The target was a DUF47 domain-containing protein from Selenomonadales.

Target sequence: MTKLLIECTQKIIRVLELLPEISKNQDELLSLTSKVSKLESEGDHIFRSELAYLFAQVKDPIELIKWKDLLEDLEDTLDHCEKMADLLRGVVMKYA

Starting binder: SSDLIELVEKVLEGIEFQKNAVKRSLKKLAKDDDDDDDDDDDDEALIEAIKNLPPGVLKDYLEEMAEDYLKLKGLFEKAKDILDALVERES

Here is the predicted structure of the unmutated complex.
């Protein structure tokens, strides 16, 4: 789960590196922002698989609620990655 | 150019949000959810607490998550360096 967050953030940082020359790098910038959106979608599936695995391993219902809440919070951070990618994509389209 | 700086600042805030959320999750699972604002910059104590957990799925997950938190912290610092370079270019 958090490994996908790292990949998304690395691509966002690459976008930031290319922004000063936005017109020269339009295709790469749009590709990077699209990859972030794809990673968020993949992360949702992986997150649900990790949650199901933990529910099978953790038998205490109180611990399961803690895990569910925390994994939902982590899924929200991936959603923030996509929102950042959408913001950056909009800027690329406006200035490219 | 000031518009570009504002954009990078917003993205930096987003990355910081993610970094803090991961750390908060680690603290809740490793320390039984004590939202202690006095637990300043003591990432090493948090990591050691995770290493002292009983072997099992929980410990394995938290150790991986702690490793990723440290990477995210490093990426946040890289984003700050990009912002600083951009601000210096405008000065």
């Amino acid at each position: 789960m958090t490994k996908l967050l790292i990949e998304c953030t690395q691509k966002i940082i690459r976008v930031l590196e290319l922004l000063p020359e936005i017109s020269k790098n339009q295709d790469e910038l749009l590709s990077l922002t699209s990859k972030v959106s794809k990673l968020e979608s993949e992360g949702d599936h992986i997150f649900r698989s990790e949650l199901a695995y933990l529910f099978a391993q953790v038998k205490d219902p109180i611990e399961l609620i803690k895990w569910k809440d925390l994994l939902e919070d982590l899924e929200d951070t991936l959603d923030h990655c996509e929102k950042m990618a959408d913001l950056l994509r909009g800027v690329v389209m406006k200035y490219a | 150019s000031s518009d570009l700086i504002e954009l990078v600042e917003k993205v930096l805030e987003g990355i910081e949000f993610q970094k803090n959320a991961v750390k908060r999750s680690l603290k809740k699972l490793a320390k039984d959810d004590d939202d202690d604002d006095d637990d300043d910059d003591d990432d090493e104590a948090l990591i050691e607490a995770i290493k002292n957990l009983p072997p099992g799925v929980l410990k394995d997950y938290l150790e991986e998550m702690a490793e990723d938190y440290l990477k995210l912290k490093g990426l946040f610092e890289k984003a700050k360096d990009i912002l600083d370079a951009l601000v210096e270019r405008e000065s």

The structures and binding effects described here, however plausible, were computed rather than measured.

## Variant 1

Binding was evaluated for the binder mutations F17L, K71H, L75A and K78R, which were predicted to hurt it severely relative to the starting design, the first reference. Binder L75 had lain against target I6, T9, Q10 and I13, a surface alanine probably could not cover. The variant could not be placed reliably, so its new contacts were unknown.

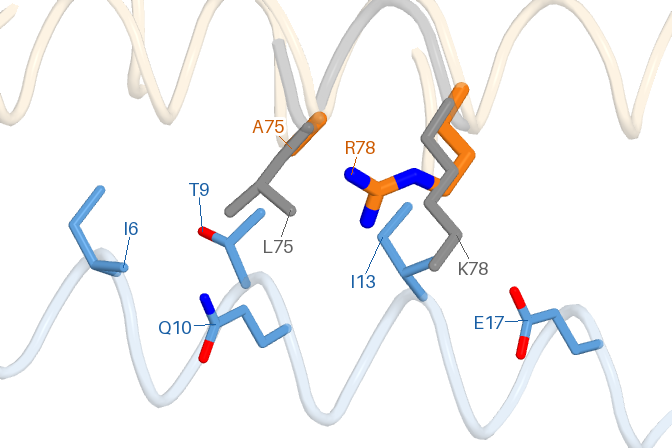
L75A and K78R near target I6, I13 and E17, with old side chains gray, new ones orange and target residues blue. These views use one predicted model apiece and draw its polar contacts as dashes; the description keeps to bonds found in a majority of the models.

## Variant 2

With D3S, V8M, F17H and M65F, predicted affinity decreased sharply. Binder V8, F17 and M65 had contacted target L16, H80 and T2, respectively. Added bulk at positions 8 and 65 may have disturbed the fit, but no dependable complex emerged to show it.

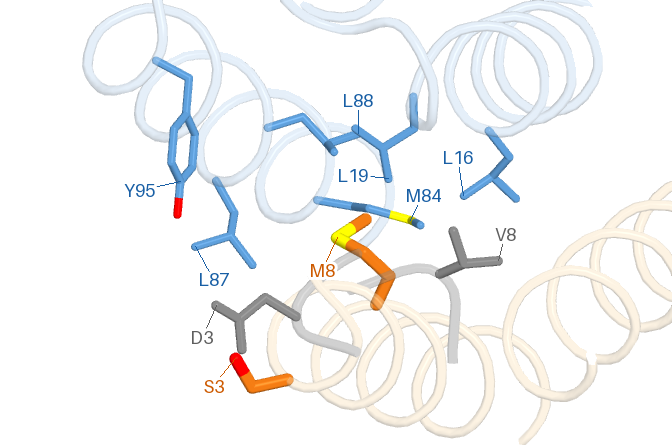
V8M and D3S with target L16, M84, L87 and Y95.

## Variant 3

L7F, F17Q and K28R seemed to diminish modelled affinity greatly, leaving the binding mode unresolved. Binder L7 had rested on target L87, L88 and V91, and binder K28 on target L70. Every variant so far had replaced binder F17, hinting that its contact with target H80 mattered, although it was never changed alone.

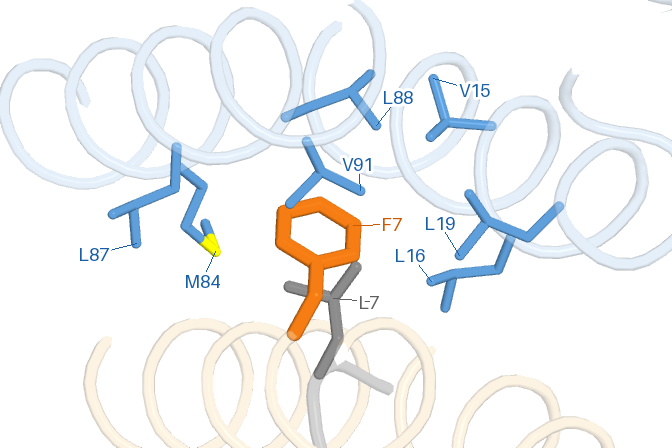
L7F among target L87, L88 and V91.

## Variant 4

The predicted engagement of the E64Y, D68K variant faded markedly, and its placement was uncertain. Both original acids had formed salt bridges with target K3, and binder D68 had also hydrogen-bonded to target T2. Removing both negative charges and adding a lysine probably turned attraction into repulsion.

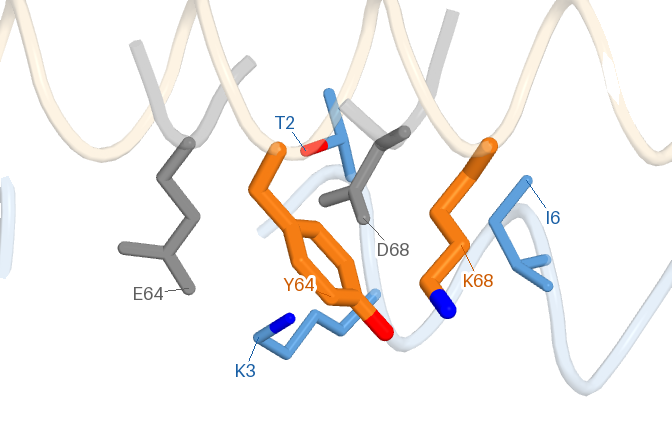
D68K and E64Y, laid onto the earlier design's pose, beside target T2, K3 and I6.

## Variant 5

The binder carrying L58A, L72S and L75A fell far below the reference in computed binding. Binder L58 had contacted target W67, while the other two leucines together had covered target I6, T9, Q10 and I13. No trustworthy arrangement was found, plausibly because too much nonpolar surface was removed at once.

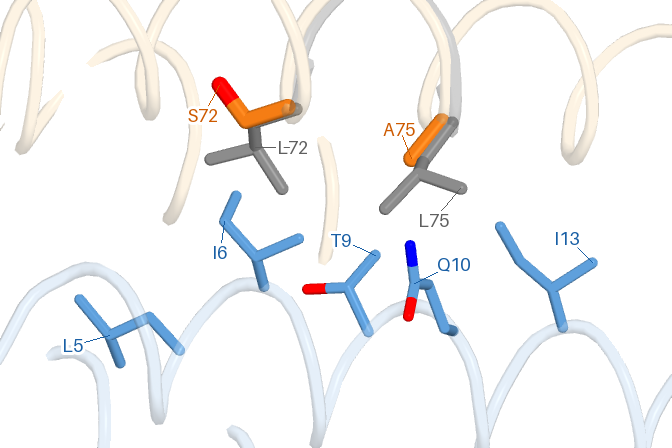
L75A and L72S opposite target I6, T9, Q10 and I13.

## Variant 6

Binding was evaluated for L29F, M65E, L72A and I82V, which were predicted to hurt it greatly. Binder L29 had met target W67 and L70, and the other three positions had lined the target helix from T2 to E17. Shorter side chains and a new charge may have weakened that seam, though the model was too uncertain to tell.

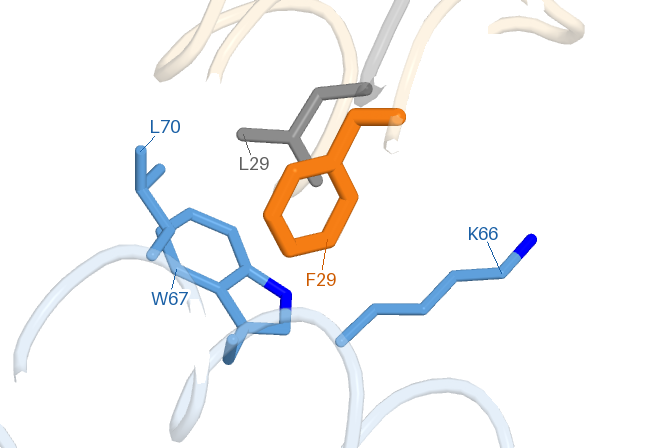
L29F beside target K66, W67 and L70.

## Variant 7

With L7K, K19L and L58E, predicted affinity increased, and this variant became the reference. Binder K7 kept target L87 but gave up L88 and V91, binder L19 grazed target T77, and binder E58 still lay on target W67 despite the like charge of target E63 nearby. The binder also shifted, moving its V8 from target L16 to M84 and L87. The gain may have reflected this new seating more than any single contact.

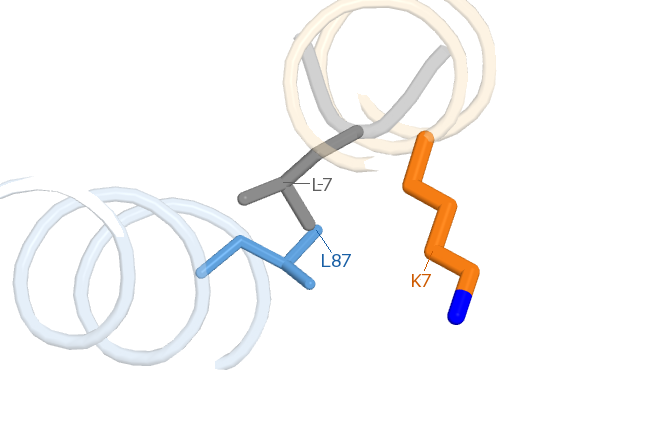
L7K beside target L87, with the old binder laid onto the new pose.

## Variant 8

L4I, Y61N, L72V and L83I seemed to enhance modelled affinity and were carried forward. Binder I83 packed against target L16, which leucine had only brushed. Binder I4 retained target V91 and binder V72 retained target L5 and I6, whereas position 61 lost target W67. Better packing, including binder L19 on target T77 and binder M65 on target T2, may have outweighed that loss.

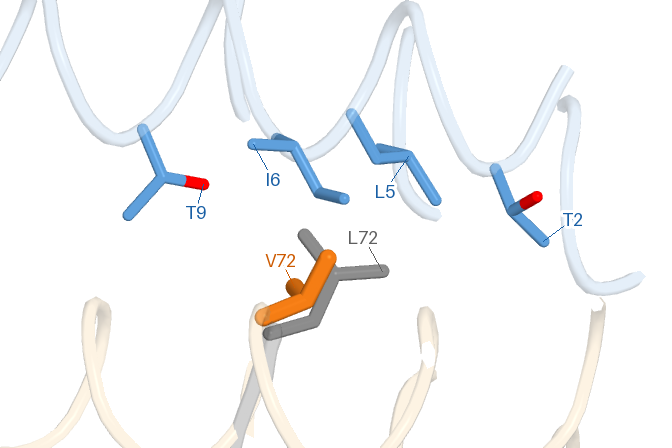
L72V facing target T2, L5, I6 and T9.

## Variant 9

The predicted engagement of the Q18R, V22Q, L29M variant faded sharply. Binder R18 gained a salt bridge to target D76 and binder Q22 a hydrogen bond to target T77, but position 29 lost target L70, and binder L19 and A21 also lost packing. The new polar bonds perhaps failed to repay the cost of burying polar groups.

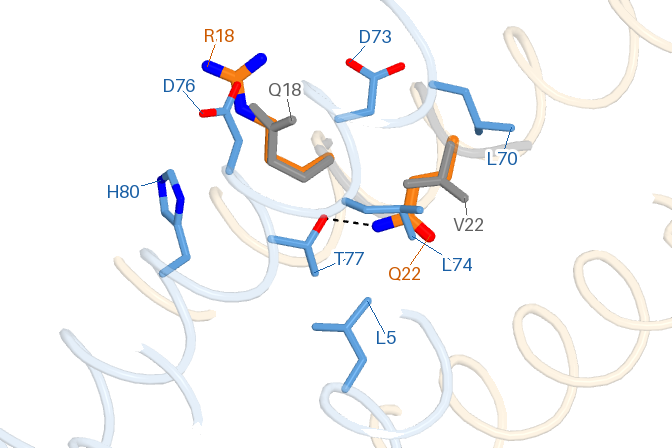
V22Q and Q18R near target D73, L74, D76 and T77.

## Variant 10

The binder carrying Q18N, A21G, S25R and K78L underperformed the reference in computed binding. This was despite salt bridges from binder R25 to target D69 and D73 and a hydrogen bond from binder N18 to target H80. Binder G21 scarcely reached target D73, and a backbone hydrogen bond between binder K28 and target K66 disappeared. Glycine may also have destabilized the helix.

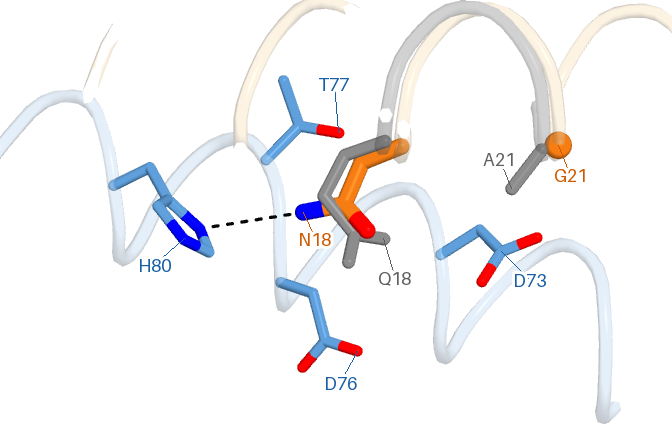
Q18N and A21G opposite target D73, D76, T77 and H80.

## Variant 11

Binding was evaluated for A21I, L62F and F76L, which were predicted to hurt it. Binder I21 and F62 kept target D73 and W67, respectively, and binder L76 packed more fully on target T9. Elsewhere, binder L12 lost target M84 and binder L19 lost target T77. These mixed changes gave no clear cause.

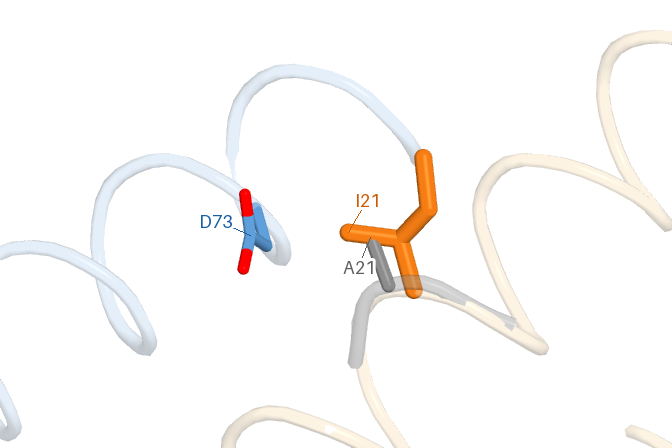
A21I against target D73.

## Variant 12

With L29I and N61R, predicted affinity increased, giving a new reference. Where asparagine had made no lasting contact, binder R61 formed a salt bridge with target E50 and lay against target W67. Binder I29 kept target K66, W67 and L70, while binder D32 gained a salt bridge to target K66. Arginine's length and charge plausibly suited an acid beside an aromatic ring, although neither mutation was tested alone.

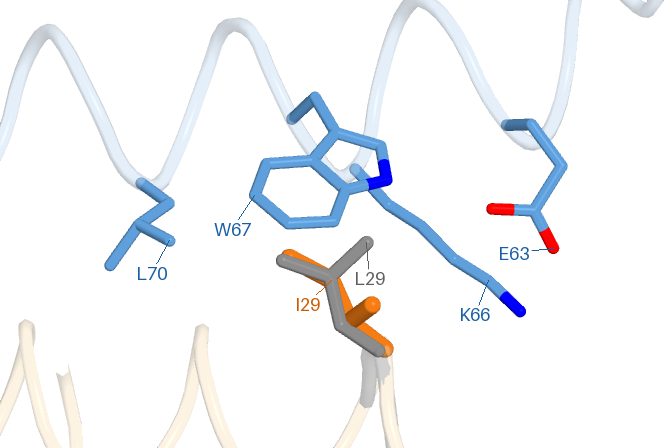
L29I among target E63, K66, W67 and L70.

## Variant 13

V8I and E9A seemed to leave modelled affinity intact, and the reference was retained. Binder position 8 contacted target M84 with either side chain, and position 9 had no stable partner before or after, suggesting that both changes were largely incidental to the interface.

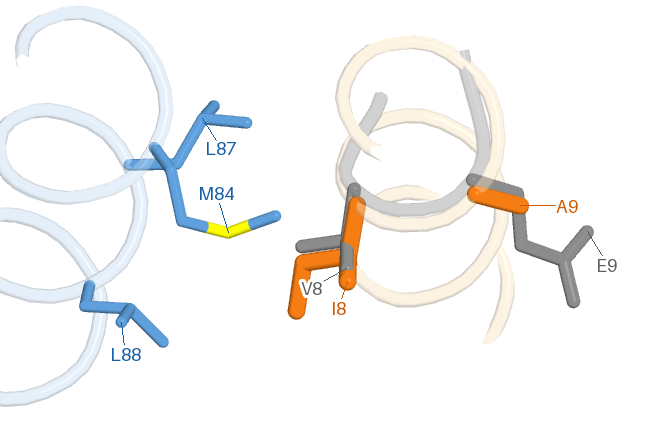
V8I and E9A with target M84, L87 and L88.

## Variant 14

The predicted engagement of the G14A, I29V, D32L, D68Q variant faded greatly. Binder Q68 kept the hydrogen bond to target T2 but lost the salt bridge to target K3, and binder E64 lost its own bridge to that lysine. Position 32 no longer paired with target K66. These ionic losses probably outweighed the new packing of binder A14 on target H80.

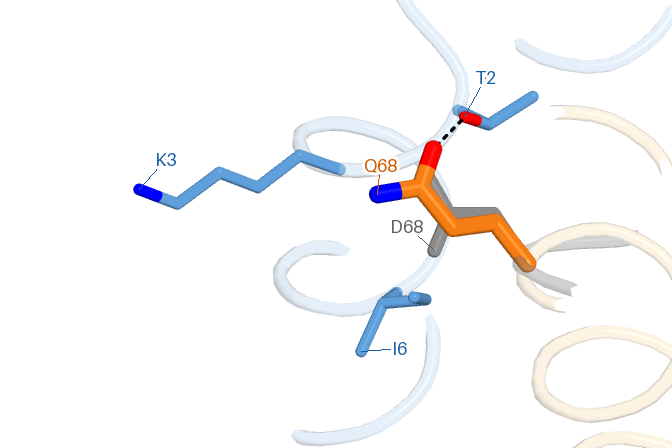
D68Q beside target T2, K3 and I6.

## Variant 15

The binder carrying I15T, L26F and K78I underperformed the reference in computed binding. The three positions still contacted target H80, L70 and I13, respectively, but binder R61 slipped off target W67. That loss may have contributed; the contacts otherwise explained little.

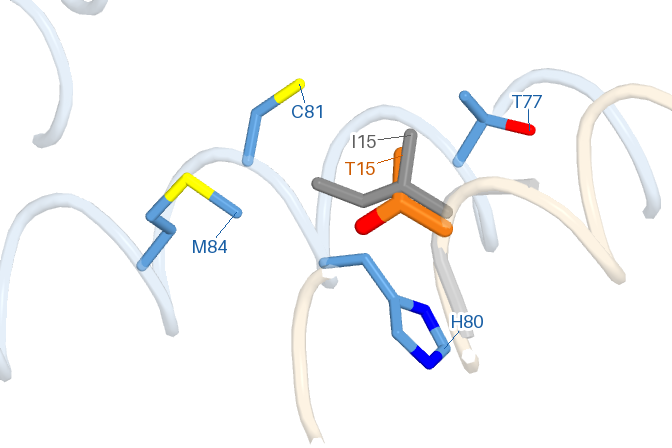
I15T near target T77, H80, C81 and M84.

## Variant 16

Binding was evaluated for K7W and M65Q, which were predicted to hurt it. Binder W7 contacted target L87, just as lysine had. Binder M65 had packed against target T2 and L70, whereas glutamine only skimmed target T2 and L74, suggesting that a polar amide filled this largely nonpolar site less well.

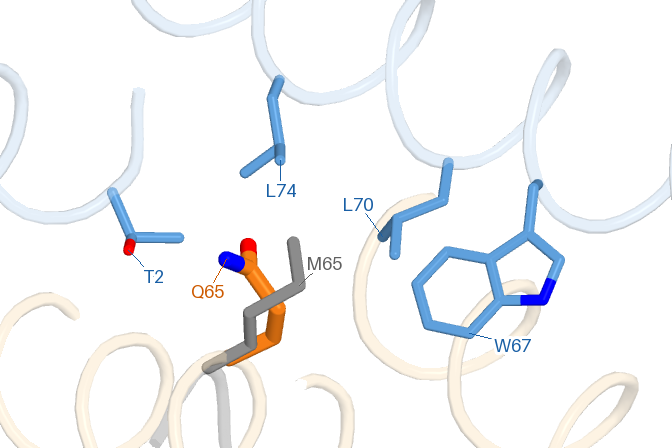
M65Q among target T2, W67, L70 and L74.

## Variant 17

With K7R, G14N, D34G and K71E, predicted affinity stayed about the same, and the mutations were not kept. Binder R7 and E71 preserved contacts with target L87 and I6, respectively, and loop position 34 remained unengaged. Binder N14 settled against target H80, perhaps offsetting the separation of binder V11 from target K83.

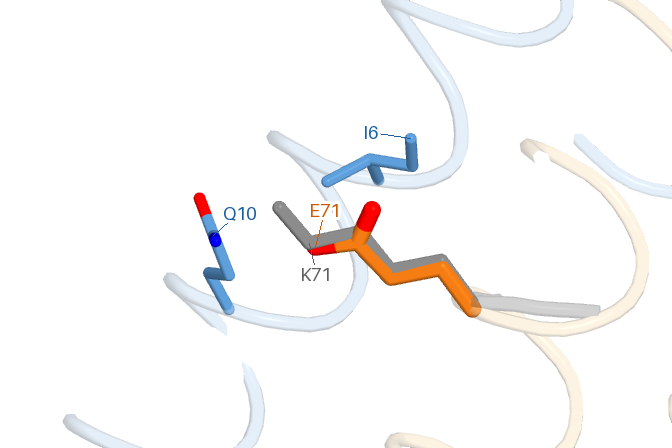
K71E near target I6 and Q10.

## Variant 18

V11A, L26M and D38L seemed to leave modelled affinity essentially intact, and the reference stood. Binder A11 kept target M84 but lost K83 and L87, binder M26 retained target L70, and loop position 38 still had no steady partner. A new contact between binder I15 and target M84 may have compensated for the smaller alanine.

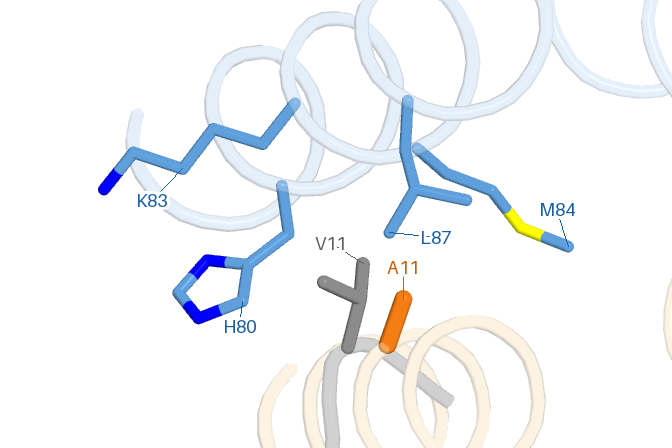
V11A facing target H80, K83, M84 and L87.

## Final design and target preferences

Variant 12 was the best design overall, with far better predicted binding than the start. It carried L4I, L7K, K19L, L29I, L58E, Y61R (by way of asparagine), L72V and L83I.

Final binder: SSDIIEKVEKVLEGIEFQLNAVKRSLKKIAKDDDDDDDDDDDDEALIEAIKNLPPGVEKDRLEEMAEDYLKVKGLFEKAKDIIDALVERES

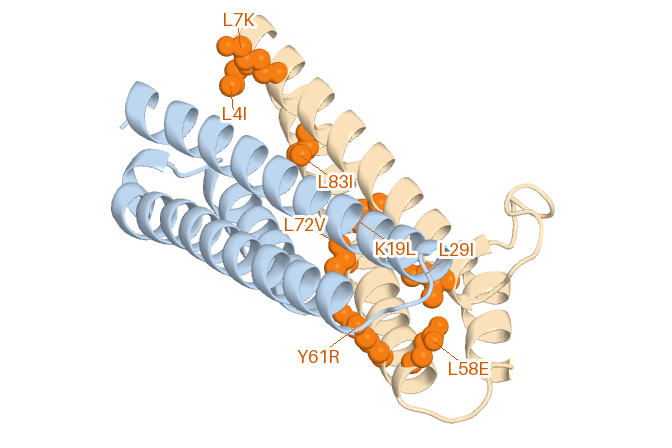
The final complex, with the target pale blue, the binder pale orange and side chains that differ from the start as orange spheres.

The predictions favored two binder helices presenting mostly aliphatic side chains. On the first, I4, V8, V11, L12 and I15 covered the target stretch from H80 to V91, while L19, V22, L26 and I29 followed it from T77 back to K66. On the third, L62 and M65 met target W67, L70 and T2, and V72, L75, I82 and I83 ran along target L5 to L16. Complementary charges accompanied this packing: binder acids at 64 and 68 for target K3, an acid at 32 for target K66, and arginine at 61 for target E50 and W67.

Binder positions 7, 8, 11, 14, 26 and 71 each tolerated at least one substitution. Although mutations always came in groups, the predictions argued against neutralizing or reversing the acids at 32, 64 and 68, making 65 polar, or cutting 72 and 75 down to alanine-sized residues. They also disfavored trading existing packing for extra polar bonds around target D73, D76 and T77.